The starting design is an antibody Fv that lies across a strand-and-loop surface of the Por secretion system C-terminal sorting domain-containing protein from Maribacter ulvicola. Its heavy chain (HC) and light chain (LC) are each numbered sequentially. All structures and binding outcomes described here come from computation, and none has been measured.

Target: MLFMVVSVGLYAQDTIHINNLPNDEISGFKLYPNPVIADIVYVTSQHNTLKEVKIYNVFGELVLNEKLTAKAMNISKLSPGVYVVQVTEQGKSITRKLVVK

Starting design: VH: EVQLVESGGALVQPGRSLRLSCAASGFGPYISQSHWVRQAPGKGLEWVSGIPSSGDTIGYADSVKGRFTISRDNAKNSLYLQVNSLRAEDTALYYCVKRVPYPDDEDEESNLIVYWGQGTLVTVSS VL: DIVMTQFPLSLPVTPGEPASISCRSSQSGGNPIASLFMDWYLQKPGQSPQLLIYLVDTRASGVPDRFSGSGSGTDFTLKISRVEAEDVGVYYCMQRFDGITFGQGTRLEIK

Co-folded model of the target and the binder:
């Protein structure tokens, strides 16, 4: 049974820390919205070429692996939680945390 | 109330075997990661073995490969560790550890809860 | 085969002062994602360990905001902005991207 819990204002204020680790090799990279509430997250960069997007759960298990030619990515199959996203574009890669609500 | 209770630790001679058990209660029917972690007296933590949430790949520390076997009975919410060919260096408090990616309570600030039992003591001595 | 090396191993602190604990991984691996699967645990005297920080810098439920984590690649840090008496214990870093290994522990004590 899936249980939906609404975050209190503390969660919305400053307890969600979006970790942009210092491995930022893709110029102009953005992953938004984050947190994401809907089924769509946008993955963009300066060049917006073909991206390989891998998403891992908190255990480090791969749960989504997609070659993305558009900016929008469907994440409807991800349960609420914290995920690690690796994006590769033109041989360069970047990692981000993604919070799905 | 969530509980992890280990049992089966004993004082044994080298070369003997034991079966450690961990009974979980108060957990929902969720898929979780289950692990054994040990701590020798006065020493740090050492991971021993684990079953990932998918259940497909069982892991062992190099120091116990071939001697220890982890297993899980999901219907009984129990985790087991068969410890064979025990050596003096296996002397430790053995913790049952359960990692839950979305707890069944309403804590919205954490997406990972890690539960530890109190441990069961294995002493290997002649 | 990943070795996690902590320093210092002993950390005496005056209450109210900051503390910093370092953890170094022997291998970052070839995959940058692997460096994100780093956690911190606290084992208070006579207790089982408890999770403090997961995925480098995310605080576990109930952990005060005076605890913070950071790092990348092979170098990771746990900071306590103002040490309190209940913070006494042994702090362990842990990697979980290639097997699971703990650091040797840092004993924090009040001087």
């Amino acid at each position: 049974m899936l249980f939906m819990v609404v975050s209190v204002g503390l969660y919305a204020q400053d307890t969600i820390h979006i970790n942009n680790l210092p491995n930022d090799e893709i110029s102009g990279f953005k992953l938004y919205p984050n947190p994401v509430i809907a089924d769509i997250v946008y993955v963009t960069s300066q060049h917006n070429t073909l991206k390989e997007v891998k998403i891992y759960n908190v255990f480090g298990e791969l749960v989504l692996n997609e070659k993305l030619t558009a900016k929008a990515m469907n994440i409807s199959k991800l349960s609420p939680g914290v995920y690690v996203v690796q994006v590769t574009e033109q041989g360069k890669s970047i990692t981000r945390k993604l919070v799905v609500k | 109330e969530v509980q992890l209770v280990e049992s089966g630790g004993a004082l044994v001679q080298p070369g003997r075997s034991l079966r450690l058990s961990c009974a979980a209660s108060g957990f929902g029917p969720y898929i979780s990661q289950s692990h054994w972690v040990r701590q020798a007296p006065g020493k740090g933590l050492e991971w021993v073995s684990g079953i990932p949430s998918s259940g497909d790949t069982i892991g062992y520390a190099d120091s116990v490969k071939g001697r220890f076997t982890i297993s899980r009975d999901n219907a009984k919410n129990s985790l087991y560790l068969q410890v064979n060919s025990l050596r003096a260096e296996d002397t430790a408090l053995y913790y049952c550890v359960k990692r839950v990616p979305y707890p069944d309570d309403e804590d919205e600030e954490s997406n990972l809860i890690v539960y530890w039992g109190q441990g069961t003591l294995v002493t290997v001595s002649s | 085969d990943i070795v996690m090396t902590q320093f210092p191993l002993s950390l005496p602190v005056t209450p109210g002062e900051p503390a910093s604990i370092s953890c170094r991984s022997s291998q970052s691996g070839g995959n940058p994602i692997a460096s994100l699967f780093m956690d911190w645990y606290l084992q208070k005297p006579g207790q089982s360990p408890q999770l403090l920080i997961y995925l480098v810098d995310t605080r576990a439920s109930g952990v005060p905001d005076r605890f913070s984590g950071s790092g990348s690649g092979t170098d990771f840090t746990l900071k306590i902005s103002r040490v309190e008496a209940e913070d006494v214990g042994v702090y362990y870093c842990m990697q979980r991207f290639d097997g699971i290994t703990f650091g040797q522990g840092t004993r924090l004590e009040i001087k």

The HC addresses a protruding target loop, with Q33, S53 and P101 against target F59, and S53 and S54 hydrogen bonding to target E61. The LC covers the neighboring strands, where its I33, L36 and F37 gather around target V84. LC L55, D57 and T58 make polar contacts with target K97, and LC R96 hydrogen bonds to the backbone of target V58.

The first variant, LC T58D, is a better predicted binder and becomes the baseline. The threonine's hydrogen bond to target K97 turns into a salt bridge, alongside the one from LC D57. A second carboxylate plausibly suits the lysine's positive charge. The Fv also resettles, bringing LC L55 against target V82 and costing HC S54 its bond to target E61.

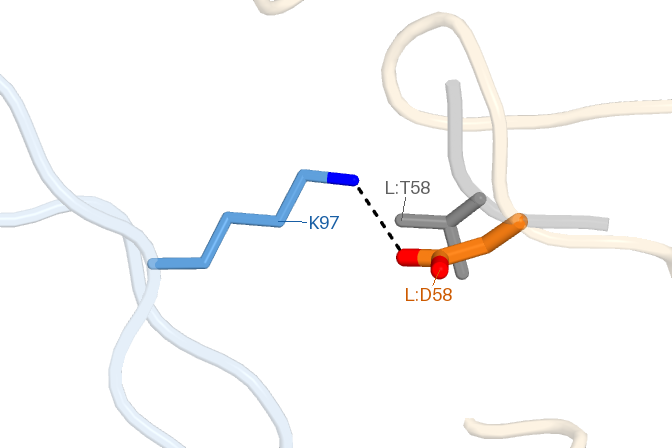
LC T58D beside target K97, with the old side chain gray, the new one orange and target residues blue. Throughout, dashed lines are the polar contacts of just the one model drawn; the description keeps to bonds found in a majority of the models.

With HC S110N, predicted binding is essentially unchanged, and the baseline stays. Neither serine nor asparagine at this CDR-H3 position makes lasting contact with the target.

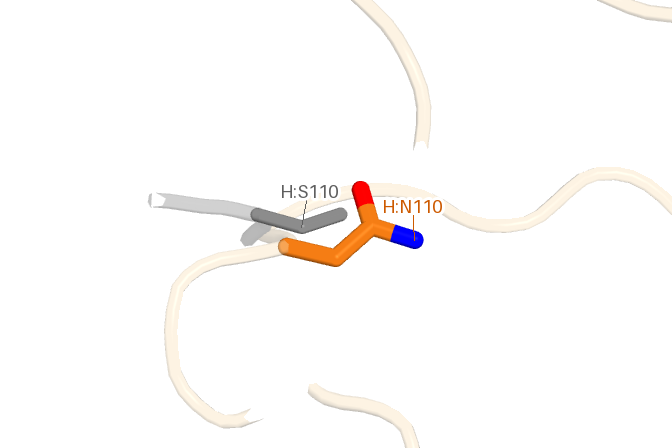
HC S110N, with no target residue near enough to draw.

Combining HC P52R, S54D and E108G makes the modelled interface deteriorate, so these mutations are dropped. In CDR-H2, R52 forms a salt bridge with target E61, which the proline only grazed, while HC D54 and G108 have no stable partner. The new ion pair is not enough; replacing a rigid proline or putting an acid near target E61 might offset it.

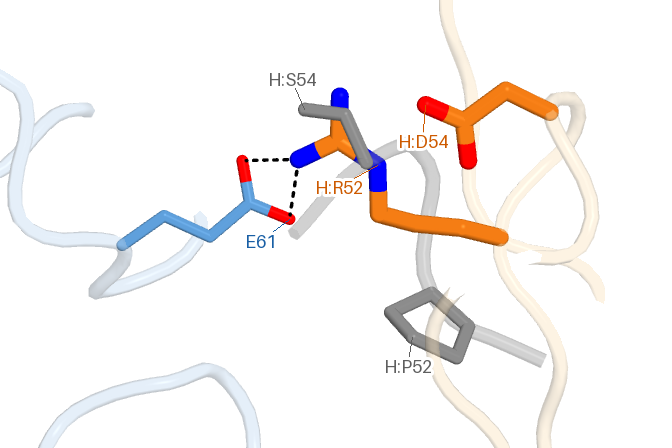
HC P52R and S54D near target E61, with the old binder overlaid on the new pose.

HC Q33L and P52N with LC G29K give a poorer predicted binder, which is set aside. HC L33 keeps the contact with target F59 but cannot make the glutamine's hydrogen bond to target E61. HC N52 finds no partner, LC K29 stays peripheral, and HC L112 leaves target V58 as the Fv moves. Either lost contact could contribute.

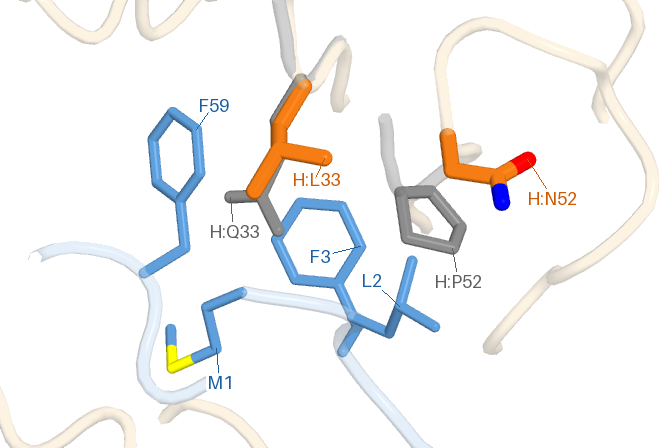
HC Q33L and P52N with target M1, L2, F3 and F59, the old binder overlaid on the new pose.

HC S53N with LC I33V and I100S is expected to enhance affinity greatly, and all three enter the baseline. Surprisingly, HC N53 gives up the serine's contacts with target F59 and E61. The smaller LC V33 keeps target Y56 and Q86 but loses V84, and LC position 100 remains off the interface. Meanwhile LC F37 gains target V58, which LC Y54 releases, and LC F97 reaches target Y56. Better seating of those rings may be the explanation, but no single mutation can be credited.

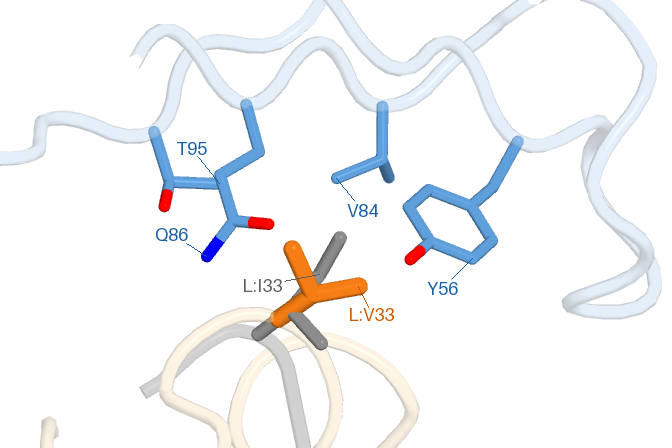
LC I33V among target Y56, V84, Q86 and T95.

The modelled interaction gets weaker with HC S54G, HC P101I and LC D58N, and the baseline holds. HC G54 makes no contact, while HC I101 extends from target F59 to N57 and V58. However, LC N58 offers target K97 only a hydrogen bond, and LC F97 comes off target Y56. These losses may outweigh the broader CDR-H3 contact.

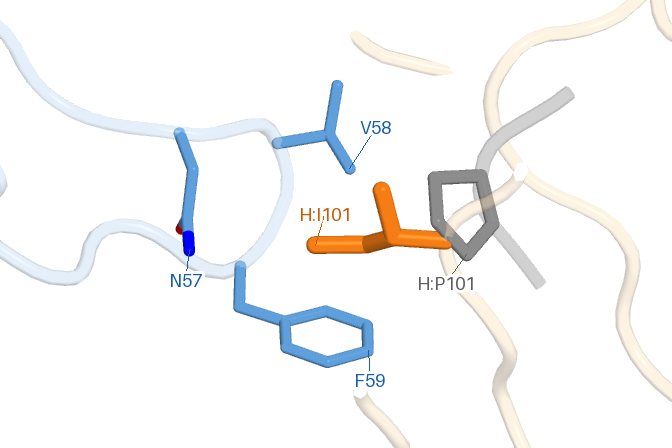
HC P101I against target N57, V58 and F59.

Predicted binding is sharply reduced by HC P103Y, HC L112R and LC L55M, which are discarded. The original residues rest against target P80, V58 and V82, respectively. The variant cannot be placed reliably, so its contacts are unknown, though a charged arginine would be an awkward neighbor for valine.

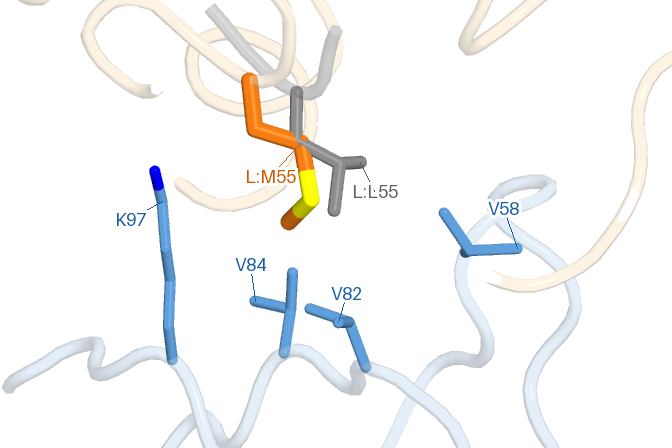
LC L55M with target V58, V82, V84 and K97.

HC V100I and D105R together with LC D58N yield a much poorer predicted binder, and are not kept. HC position 100 still only brushes target F59, and HC position 105 remains unengaged. The clearest local loss is the LC 58 salt bridge to target K97, although the charge reversal in CDR-H3 could also matter indirectly.

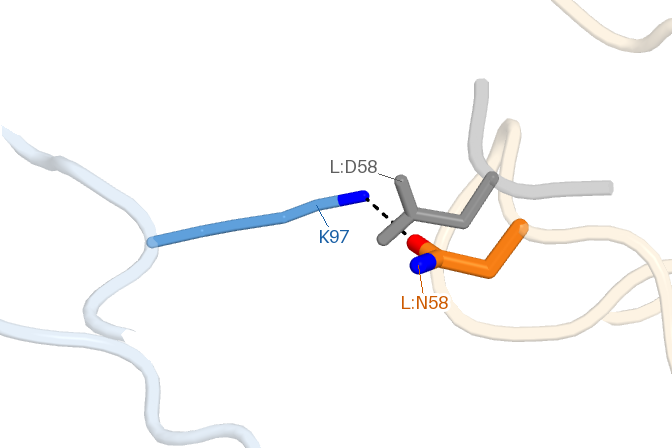
LC D58N beside target K97.

For HC N53D, HC R99H and LC D58E, the modelled interaction is about as strong as before, leaving the baseline in place. HC D53 stays clear of the target, and HC H99 lies against target F59 as the arginine did. LC E58 preserves the salt bridge to target K97, suggesting that charge matters more there than side-chain length.

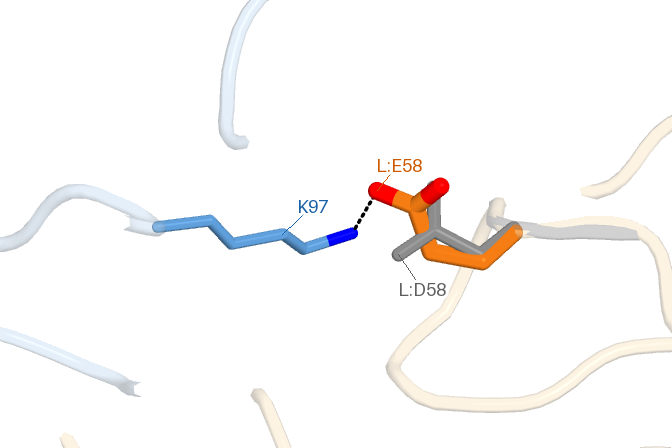
LC D58E and target K97, with the old binder overlaid on the new pose.

Pairing LC P32F with D58N makes the modelled interface deteriorate badly, and the pair is rejected. The CDR-L1 phenylalanine settles against target T95, which the proline only skimmed, while the salt bridge to target K97 again becomes a hydrogen bond. Every variant carrying LC N58 has fared worse, which implicates the lost charge, though that mutation never appears alone.

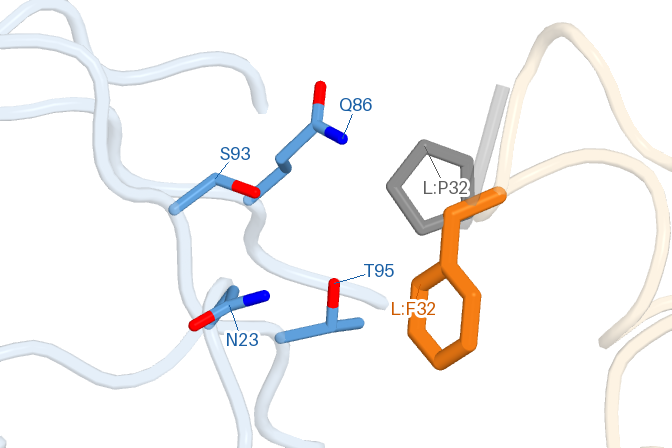
LC P32F near target N23, Q86, S93 and T95.

With HC Q33H and LC L36F, the modelled interface improves, giving a new baseline. HC H33 keeps target F59 and adds a hydrogen bond to target E61, which the glutamine no longer makes in the preceding baseline. LC F36 retains target V84 and T95 and reaches K97, whose long aliphatic stem suits an aromatic face. LC L55 also gains target V58. Either ring, or both, may be responsible.

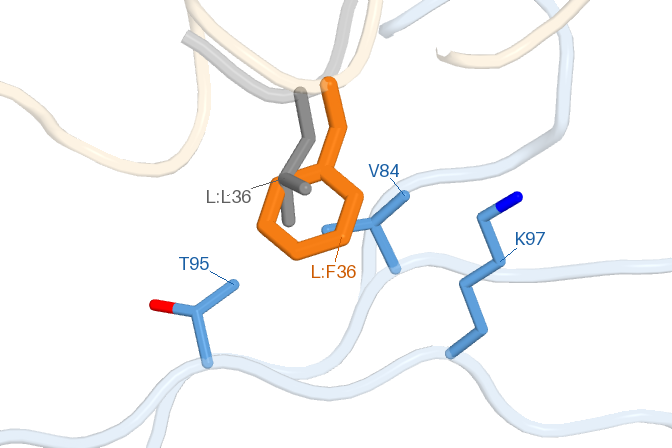
LC L36F over target V84, T95 and K97.

HC R99K and P101A with LC G99T make a better predicted binder and are carried forward. Local contacts hardly change: HC K99 grazes target F59, HC A101 still sits against it, and LC T99 has no partner. Nearby, HC I31 joins target F59, HC D104 makes a backbone hydrogen bond with target P80, and HC N111 gains target V58 while packing less against V82. Removing the proline may let CDR-H3 settle more comfortably.

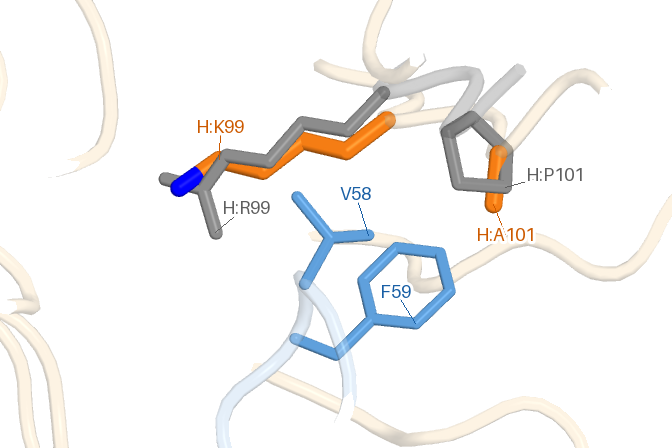
HC P101A and R99K near target V58 and F59.

LC P32D leaves predicted binding about the same and is not adopted. The aspartate hydrogen bonds to target T95, but LC F37 loses target V58. A bond at this edge may earn little, since water competes for it.

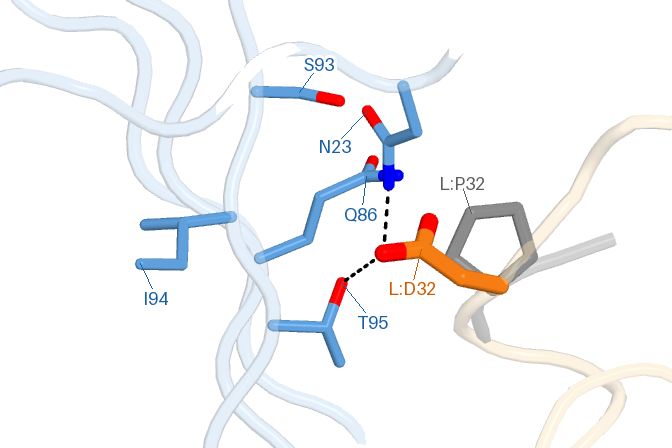
LC P32D near target N23, Q86, S93, I94 and T95.

HC P103G with LC P32K and D57L is expected to reduce affinity, so the baseline stands. The glycine loosens the contact with target P80, and HC D104 loses its backbone bond there. LC K32 only skims target I18, and LC L57 cannot replace the salt bridge to target K97. Two separate anchors thus weaken together.

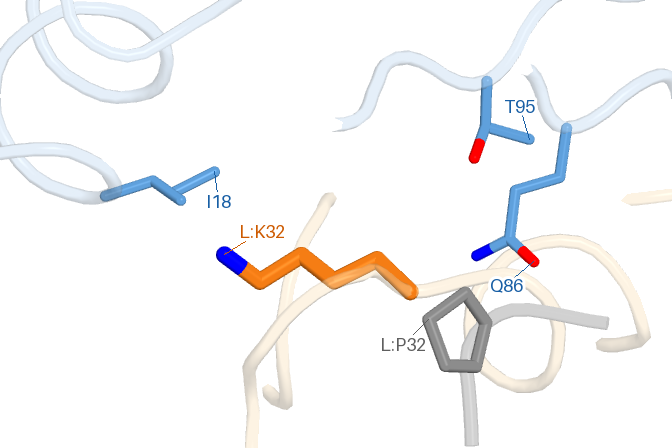
LC P32K with target I18, Q86 and T95.

The modelled interaction gets much weaker with HC N111Q, HC L112H and LC F37W, which are also dropped. HC Q111 bonds to the backbone of target G81 instead of V82 and leaves V58. HC H112 and LC W37 keep their predecessors' partners, but the Fv is displaced: HC D104 loses its bond to target P80, and LC F97 loses target Y56 and G60. Extra bulk or polarity may disturb a close fit.

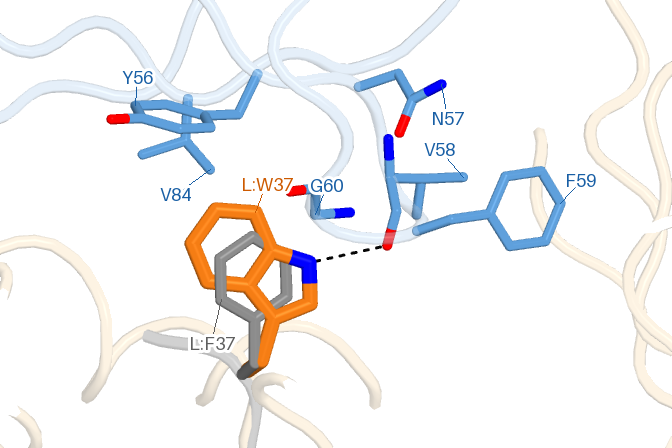
LC F37W with target Y56, N57, V58, F59, G60 and V84, the old binder overlaid on the new pose.

The best design overall carries HC Q33H, S53N, R99K and P101A with LC I33V, L36F, T58D, G99T and I100S. It is a far better predicted binder than the start, with a confidently modelled interface.

Final design: VH: EVQLVESGGALVQPGRSLRLSCAASGFGPYISHSHWVRQAPGKGLEWVSGIPNSGDTIGYADSVKGRFTISRDNAKNSLYLQVNSLRAEDTALYYCVKKVAYPDDEDEESNLIVYWGQGTLVTVSS VL: DIVMTQFPLSLPVTPGEPASISCRSSQSGGNPVASFFMDWYLQKPGQSPQLLIYLVDDRASGVPDRFSGSGSGTDFTLKISRVEAEDVGVYYCMQRFDTSTFGQGTRLEIK

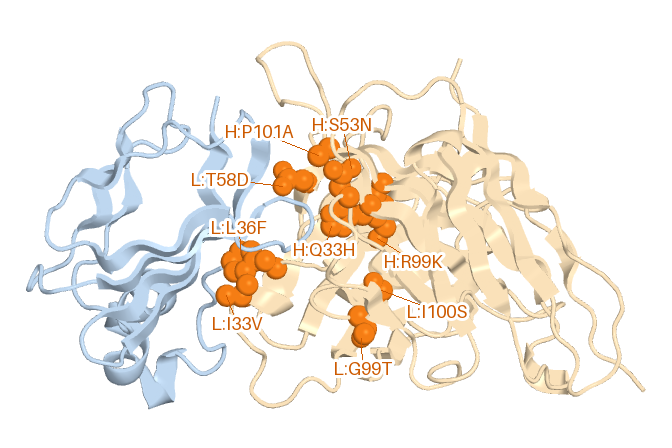
The final complex, target pale blue and binder pale orange, with side chains that differ from the start as orange spheres.

For this target, the predictions favor a close, largely nonpolar fit around its Y56, V58, F59 and V84, flanked by polar anchors. Target F59 is enclosed by HC I31, H33, A101 and L112, with the histidine also bonding to target E61. LC F36, F37 and F97 supply aromatic faces, accompanied by aliphatic LC V33 and L55. Target K97 is best met by carboxylates at LC 57 and 58, the latter having the clearest single-mutation support. HC P103, D104 and N111 hold target P80 to V82, partly through backbone hydrogen bonds.

The predictions argue against neutralizing either LC acid, adding bulk at LC 37 or HC 111, putting polar residues at HC 112, or replacing the prolines at HC 52 and 103, although these warnings all come from combined mutations. Polar substitutions at the margins, such as HC 110 and LC 32, offer little expected gain.